The surface covered by this antibody on large ribosomal subunit protein uL18 centres on a helix ending in a pair of alanines, with neighbouring strands and loops supplying both charged and nonpolar side chains. The binder is an Fv, the paired variable domains of a heavy and a light chain. All structures and binding outcomes here are computed predictions, not laboratory measurements.

Target sequence: MSITTPEQRRLKRRRRVRAKVRGTAERPRISVFRSNRGIAAQLVDDDAGRTLAAVQWTEPELRELKKAEQSTKAGELLAQRAKAAGIERAVFDRGGYQYHGRVKAFADGVREGGIAV

Starting design: VH: EVQLVQSGAEVKKPGSSVKVSCKASGGSFRDSIISWVRQAPGQGLEWMGAIVIYFDRANYAQKFQGRVTITADESTSTAYMELSSLRSEDTAVYYCARGLIEAFYFDYWGQGTLVTVSS VL: NFMLTQPHSVSESPGKTVTISCTRSSGSITLTGVQWYQQRPGSAPTTVIYENSKRPSGVPDRFSGSIDSSSNSASLTISGLKTEDEADYYCQSFDSSTKSFIFGGGTKLTVL

This is the structural model for those sequences.
Amino acid sequence: MSITTPEQRRLKRRRRVRAKVRGTAERPRISVFRSNRGIAAQLVDDDAGRTLAAVQWTEPELRELKKAEQSTKAGELLAQRAKAAGIERAVFDRGGYQYHGRVKAFADGVREGGIAV
Amino acid sequence: EVQLVQSGAEVKKPGSSVKVSCKASGGSFRDSIISWVRQAPGQGLEWMGAIVIYFDRANYAQKFQGRVTITADESTSTAYMELSSLRSEDTAVYYCARGLIEAFYFDYWGQGTLVTVSS
Amino acid sequence: NFMLTQPHSVSESPGKTVTISCTRSSGSITLTGVQWYQQRPGSAPTTVIYENSKRPSGVPDRFSGSIDSSSNSASLTISGLKTEDEADYYCQSFDSSTKSFIFGGGTKLTVL
Repeated sequence: MSITTPEQRRLKRRRRVRAKVRGTAERPRISVFRSNRGIAAQLVDDDAGRTLAAVQWTEPELRELKKAEQSTKAGELLAQRAKAAGIERAVFDRGGYQYHGRVKAFADGVREGGIAV
Repeated sequence: EVQLVQSGAEVKKPGSSVKVSCKASGGSFRDSIISWVRQAPGQGLEWMGAIVIYFDRANYAQKFQGRVTITADESTSTAYMELSSLRSEDTAVYYCARGLIEAFYFDYWGQGTLVTVSS
Repeated sequence: NFMLTQPHSVSESPGKTVTISCTRSSGSITLTGVQWYQQRPGSAPTTVIYENSKRPSGVPDRFSGSIDSSSNSASLTISGLKTEDEADYYCQSFDSSTKSFIFGGGTKLTVL
């Protein structure tokens, strides 16, 4: 569809908003960032603009793990931080990455840690 | 920085209740988890429960479930712990302790409140 | 809940090094980490180590913490012991399945 009219621009904005995952206090958004060296993630309450928990591959627990294990353990660690904060469920935002490889391993780790995604 | 100031010592009879306050100053109260930890004379530290202020949600150690209630008042930056059906073995110093949301540790402790339950 | 087991007491001379152990009974000790609290007689506890090995501001670097995943244990090491280090020491970890903060039984350190 060509985006050249006000109506077409509104439609594109609605699709982008509809496609974009939104986090709340009760079901925060897991925002994932993947780099060549590792994975990072945040648990976000979008209504409040607040990061409730975070994980970075550079953390001592994670940085020396092999990449296959690192993503899974990062997910488990984020889940445990979420539980300390009183969070039981989240919505996953894979950040435009394909859902396989390290992103899938991370999400699996979050579920293994007991957060319903 | 953060300071936690608790209410004064109390002497209670068996079967009654006690409510201890913990007033926080400094830092962000909303971003805190406030735990209650007790210590009987000559004994170790025993976690009783906590409240996550952001969610107004309390969680309790199984031993105290049904007898302890932990609440908070954001307007006064004060957390409360109420323990009911007191027994002599509840004689202890009761501490409040703070950690930030998501933290697995406490960064600040209250001065302690002695509760004596005498039969 | 898992348990954290500490020795009941340890002692050592001024200037020497002591290590206090903390062993977790089930589940890995590495993921939620271990904290160490010092409690001097008549005082509230204070944090001396958090997240396994980090020191709060004001805690001297002669206090160090470590984890050994193979033995599922943590250690608090105090070098250059001073008489003011005489206190009770507690390890603590988090049990995510019950959302509980679990303390070890405590270790009395005597500096002779």

Residues are numbered sequentially along each chain, not by an antibody convention. Each candidate is made from the running best, initially the starting design, and compared with it.

## Heavy-chain position 33

What happens when heavy-chain I33R puts an arginine in CDR-H1? The candidate is predicted to bind far more tightly and becomes the running best.

Isoleucine only grazes target A84, whereas arginine rests against it and hydrogen-bonds to its backbone. Heavy-chain F104 also gains contact with target L77. Carbonyls at a helix's end often lack partners, which probably suits a long hydrogen-bond donor.

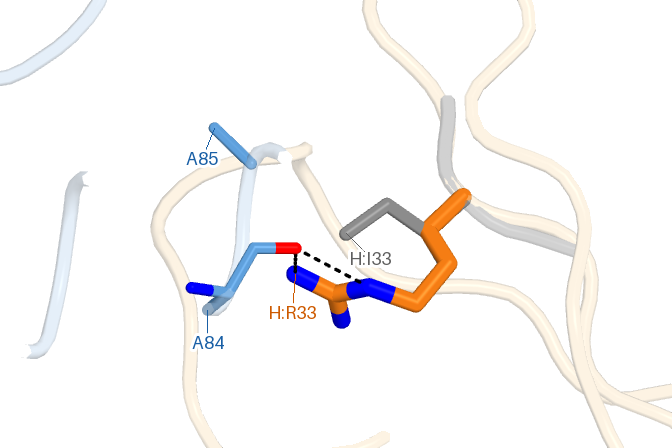
Heavy-chain I33R beside target A84 and A85, with the old side chain gray, the new one orange and target residues blue. Throughout, dashed lines are the polar contacts of just the one model drawn; only those that persist from model to model count as bonds in the text.

## Heavy-chain position 54

How does heavy-chain Y54N, trading a ring for a short amide in CDR-H2, fare? Predicted binding is far weaker, so tyrosine stays.

Tyrosine hydrogen-bonds to target D45 and lies against target R50 and L52. Asparagine loses the bond and scarcely reaches the other residues, while heavy-chain R33 loses its packing against target A84. Polarity without reach appears insufficient here.

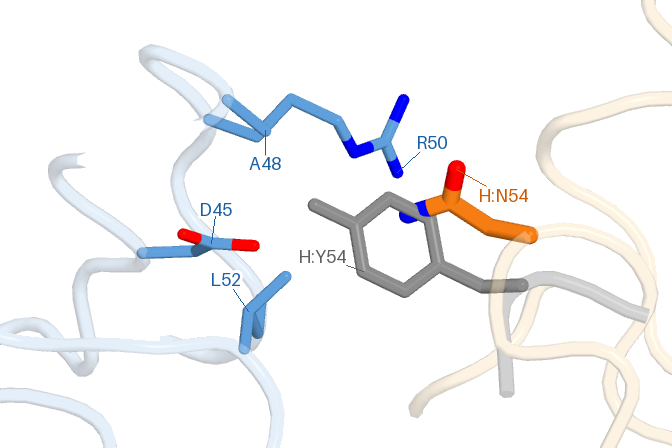
Heavy-chain Y54N with target D45, A48, R50 and L52.

## Heavy-chain position 104

What does an added hydroxyl do in heavy-chain F104Y? This candidate is predicted to bind much more weakly and is set aside.

The CDR-H3 phenylalanine sits against L77, Q80, R81 and A84 on the target helix. There may be no room for a hydroxyl, but the variant cannot be placed reliably, so that remains a guess.

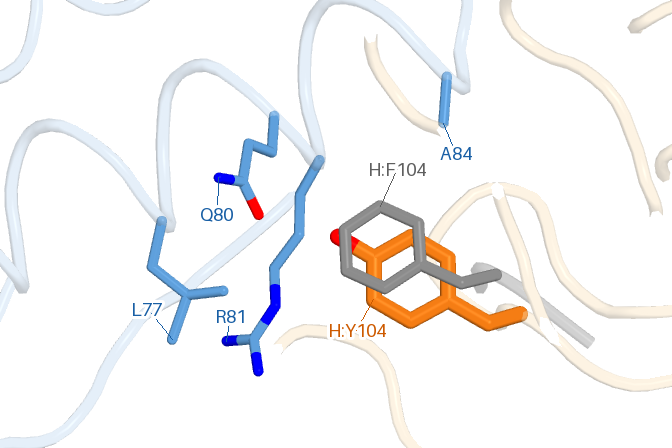
Heavy-chain F104Y with target L77, Q80, R81 and A84.

## Light-chain position 94

And the same substitution in CDR-L3, light-chain F94Y? It is predicted to bind more weakly, and phenylalanine remains.

Both rings touch target A84, and tyrosine adds a hydrogen bond to its backbone. The contacts do not explain the loss, though stripping water from a hydroxyl can cost more than a new bond repays.

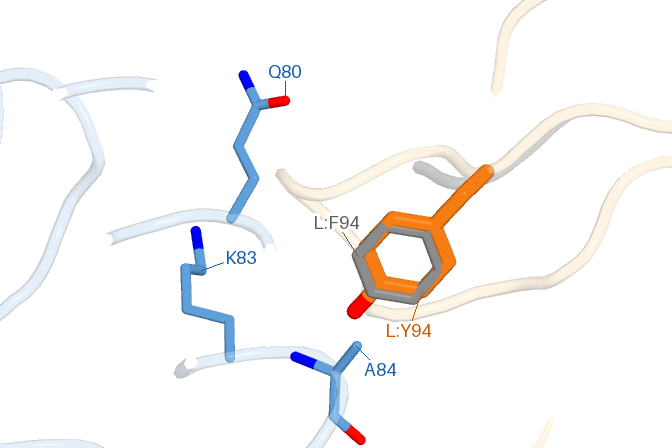
Light-chain F94Y with target Q80, K83 and A84.

## Heavy-chain position 57

Does it matter when heavy-chain R57K exchanges one positive side chain for another in CDR-H2? Predicted binding is about the same, and the running best keeps arginine.

Either residue hydrogen-bonds to the backbone of target G86, while the salt bridge moves from target E26 to E88. The acidic partners seem roughly interchangeable.

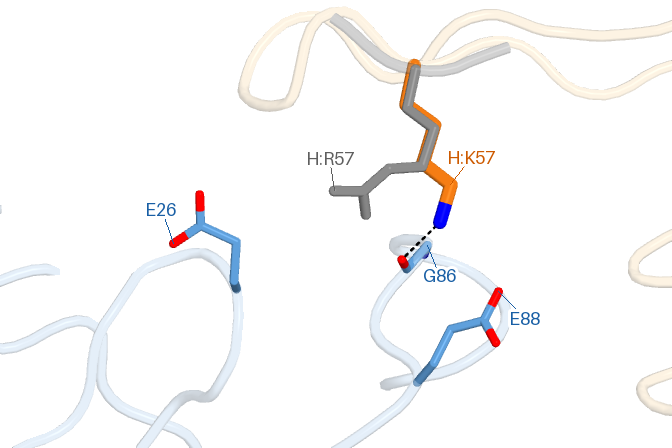
Heavy-chain R57K with target E26, G86 and E88.

## Nonpolar residues at the helix end

What comes of combining heavy-chain V52F and A103L with light-chain F94M? The candidate is predicted to bind far more weakly, and none is kept.

In the running best, heavy-chain V52 contacts target A85, heavy-chain A103 brushes target A84, and light-chain F94 leans on that same alanine. The variant has no dependable modelled position. Crowding is plausible, but no single substitution can be blamed.

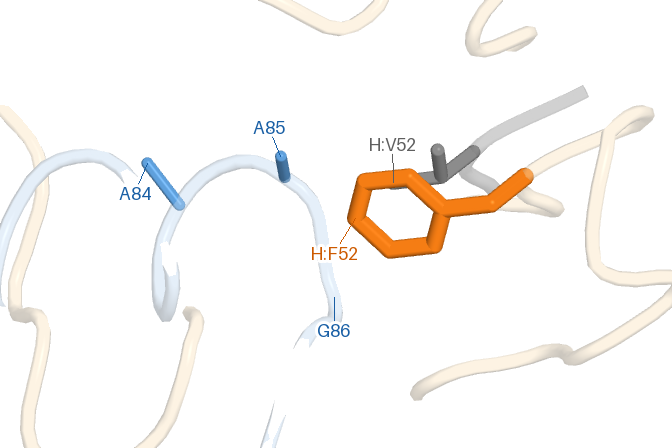
Heavy-chain V52F with target A84, A85 and G86.

## Valine at heavy-chain 104

How does the small, branched side chain of heavy-chain F104V perform? It is predicted to bind more weakly, leaving the running best unchanged.

Of the ring's target contacts, valine retains only Q80. Light-chain L31 trades target L77 for K73, and light-chain F94 gains target Q80 and K83, but heavy-chain R33 and light-chain T32 lose packing. This rearrangement apparently cannot replace a broad ring across the helix.

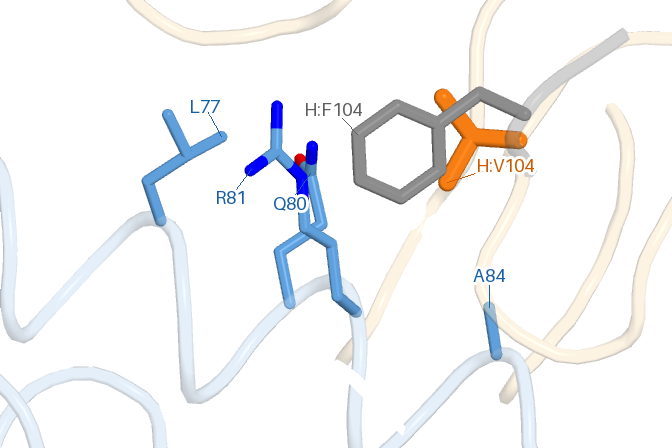
Heavy-chain F104V with target L77, Q80, R81 and A84.

## Histidine at heavy-chain 57

What follows from heavy-chain R57H? Binding is predicted to be much weaker, so histidine is dropped.

Arginine reaches target E26 and the G86 backbone, but no trustworthy arrangement emerges for histidine. Since lysine is tolerated, the position probably needs length and positive charge, and histidine is shorter and mostly neutral.

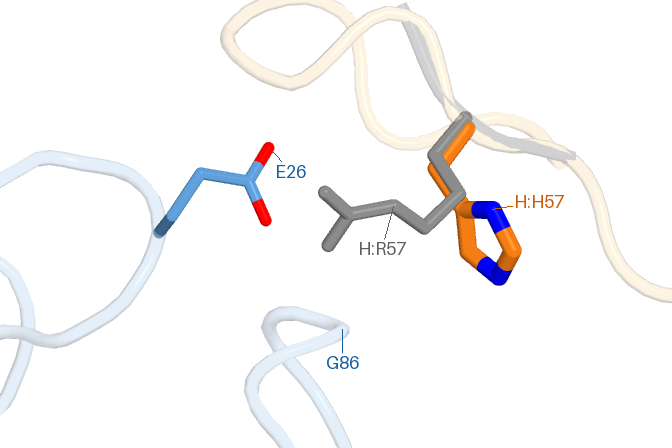
Heavy-chain R57H, laid onto the earlier design's pose, with target E26 and G86.

## CDR-H1, CDR-H2 and CDR-L1

How do heavy-chain R33Q and V52T fare alongside light-chain L31F? Together they are predicted to bind far more weakly and are discarded.

Glutamine keeps the backbone bond to target A84 but loses arginine's packing. Threonine, like valine, contacts target A85, though it brings a hydroxyl near that nonpolar residue. Phenylalanine leaves leucine's target partners, E76 and L77, for E61 and K73. Any of these changes could contribute.

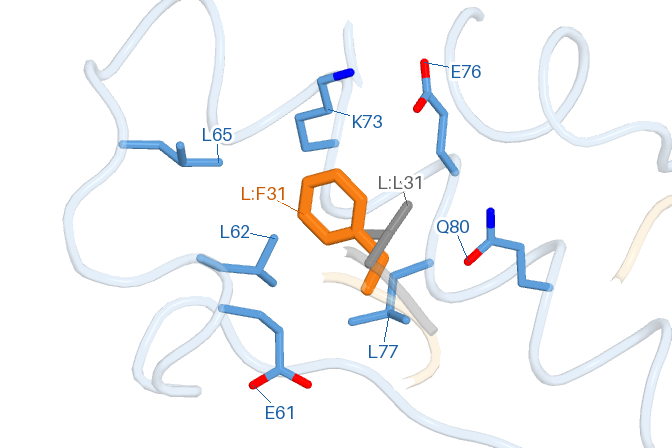
Light-chain L31F with target E61, K73, E76 and L77.

## Tyrosine at heavy-chain 33

What if heavy-chain R33Y offers the helix end an aromatic ring? The prediction is far weaker binding, and arginine stays.

Tyrosine makes no lasting target contact, giving up both the packing and the backbone bond at target A84. Its rigid ring presumably cannot aim a donor where flexible arginine can.

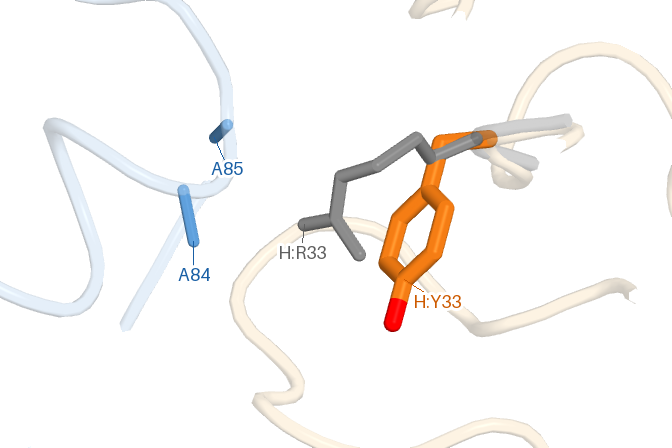
Heavy-chain R33Y with target A84 and A85.

## Heavy-chain position 101

What is the effect of removing one carbon from CDR-H3 through heavy-chain I101V? The candidate is predicted to bind more weakly and is not adopted.

Both residues nestle against target A85 and form a backbone-to-backbone hydrogen bond with it. These unchanged contacts leave the result unexplained, although valine may fill the space less completely.

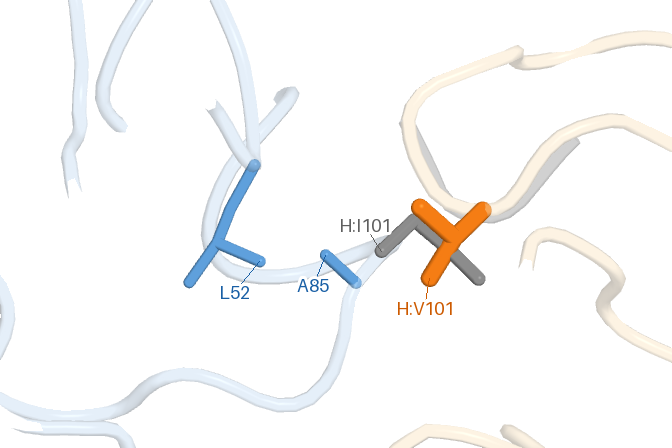
Heavy-chain I101V with target L52 and A85.

## Heavy-chain position 55

How does CDR-H2 respond to losing a ring in heavy-chain F55V? This candidate is predicted to bind more tightly and becomes the running best.

Phenylalanine contacts target A25, A85 and I87, while valine contacts A25 and G86. Neighbouring heavy-chain Y54 gains packing against target A25 and D45, suggesting that the smaller residue lets the tyrosine settle closer.

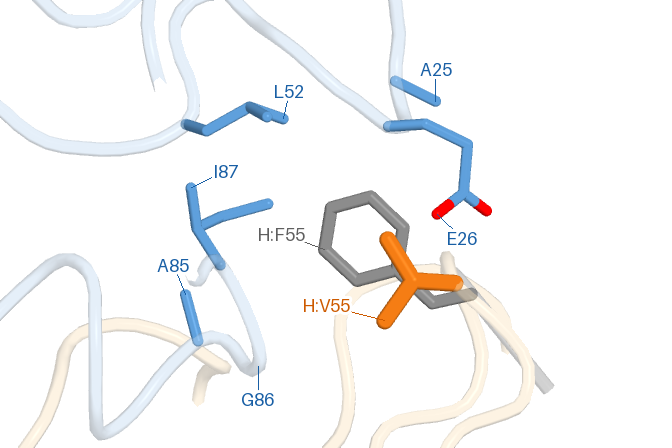
Heavy-chain F55V with target A25, A85, G86 and I87.

## CDR-H2, CDR-H3 and CDR-L3

What results when heavy-chain R57K and I101M join light-chain S96G? The combination is predicted to bind more tightly, and all three enter the running best.

Lysine again switches from target E26 to E88 while holding the G86 backbone. Methionine preserves the packing and backbone bond at target A85 but loses L52. Glycine gives up serine's contact with target Q80 and keeps its backbone bond to K83, while light-chain L31 picks up target Q80. Heavy-chain R57K alone made little difference earlier, which hints at the other substitutions without isolating either.

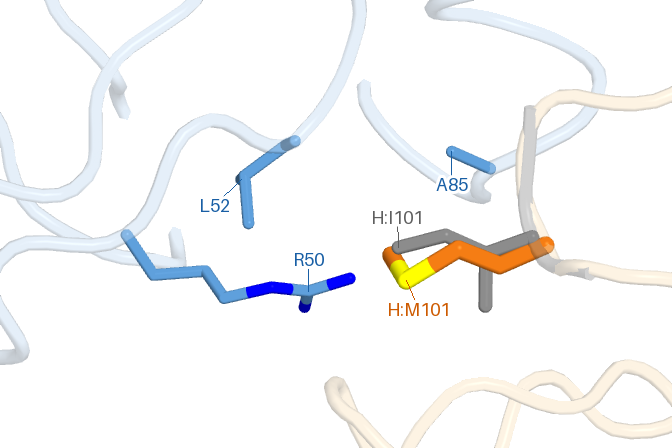
Heavy-chain I101M with target R50, L52 and A85.

## Two charges and a valine

Where do heavy-chain D31A and V52I plus light-chain K99N lead? The candidate is predicted to bind about as tightly, and the running best stands.

Alanine loses the salt bridge to target R50, and asparagine loses the one to target E88 while still touching K83. Isoleucine adds target G86 to valine's contact with A85. Either those bridges contribute little, or the added packing offsets their loss.

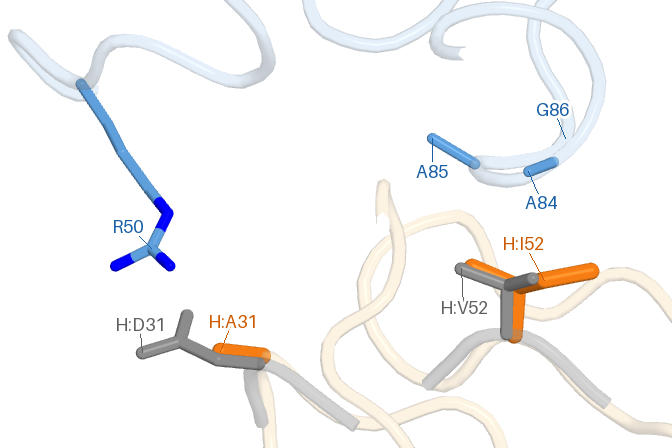
Heavy-chain V52I and D31A with target R50, A84, A85 and G86.

## Light-chain position 31

What does a positive charge in CDR-L1, light-chain L31R, do? Predicted binding is essentially unchanged, so leucine is retained.

Leucine lies along target E76, L77 and Q80. Arginine keeps only Q80 and forms no salt bridge with E76. Heavy-chain M101 meanwhile gains contact with target L52, which may compensate.

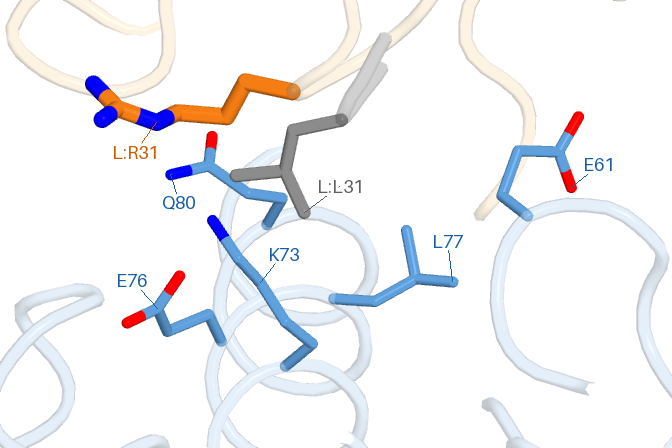
Light-chain L31R with target E76, L77 and Q80.

## CDR-H2, CDR-H3 and CDR-L1

How do heavy-chain V52A and F104S behave with light-chain T30V? They are predicted to bind more weakly and are not carried forward.

Alanine only skims target A85, and serine loses the ring's hold on the helix. Heavy-chain R33 loses its bond to target A84, and light-chain L31 lets go of target E76 and Q80. New packing by light-chain V30 on target E61, heavy-chain M101 on target L52 and heavy-chain E102 on target R81 seems insufficient. Losing the ring is a likely contributor, given heavy-chain F104V.

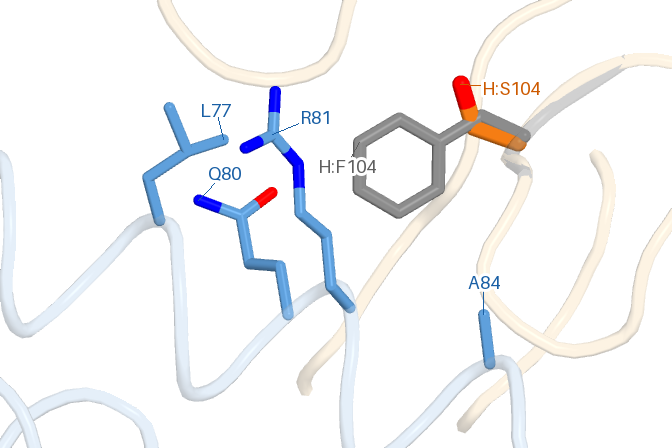
Heavy-chain F104S with target L77, Q80, R81 and A84.

## Light-chain position 30

What happens when light-chain T30D adds a negative charge to CDR-L1? The candidate is predicted to bind about equally well, and threonine stays.

Both side chains make only glancing contact with target E61, so aspartate is probably too peripheral for repulsion to matter.

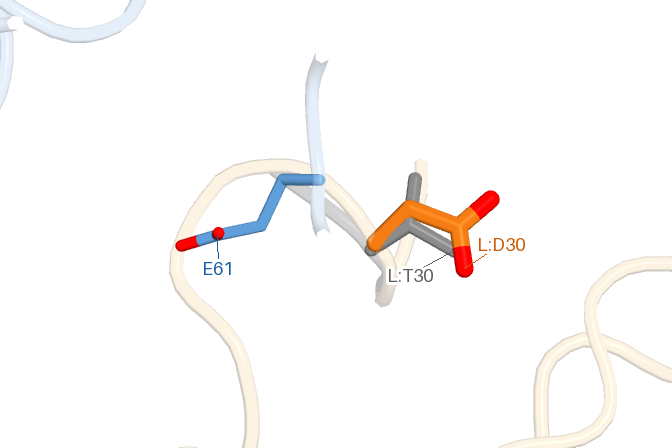
Light-chain T30D with target E61.

## What this target wants

The overall best carries heavy-chain I33R, F55V, R57K and I101M with light-chain S96G. It is predicted to bind far more tightly than the start, through a confidently modelled interface.

Final design: VH: EVQLVQSGAEVKKPGSSVKVSCKASGGSFRDSRISWVRQAPGQGLEWMGAIVIYVDKANYAQKFQGRVTITADESTSTAYMELSSLRSEDTAVYYCARGLMEAFYFDYWGQGTLVTVSS VL: NFMLTQPHSVSESPGKTVTISCTRSSGSITLTGVQWYQQRPGSAPTTVIYENSKRPSGVPDRFSGSIDSSSNSASLTISGLKTEDEADYYCQSFDGSTKSFIFGGGTKLTVL

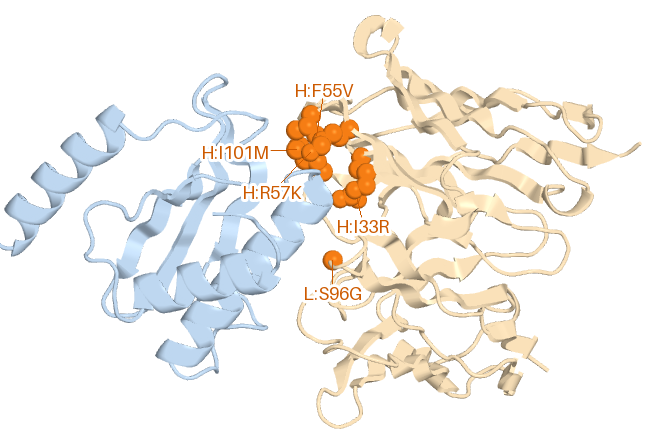
The whole final complex, with the target pale blue, the binder pale orange and side chains that differ from the start as orange spheres.

The predictions favor a binder that covers the target helix and hydrogen-bonds to the backbone at its end, from A84 to G86. On the heavy chain, that means arginine at 33, lysine or arginine at 57, and methionine or isoleucine rather than valine at 101. Heavy-chain F104 spans the helix face, while heavy-chain Y54 supplies both a ring and a hydroxyl at target D45, R50 and L52. Modest aliphatic residues suit heavy-chain 52 and 55, and phenylalanine is preferred to tyrosine at light-chain 94.

There is more latitude at light-chain 30 and 31, and possibly at the salt bridges made by heavy-chain D31 and light-chain K99. The predictions disfavor shrinking heavy-chain Y54 or F104, adding hydroxyls to the phenylalanines facing the helix, and replacing the long, flexible donors at heavy-chain 33 and 57 with rings.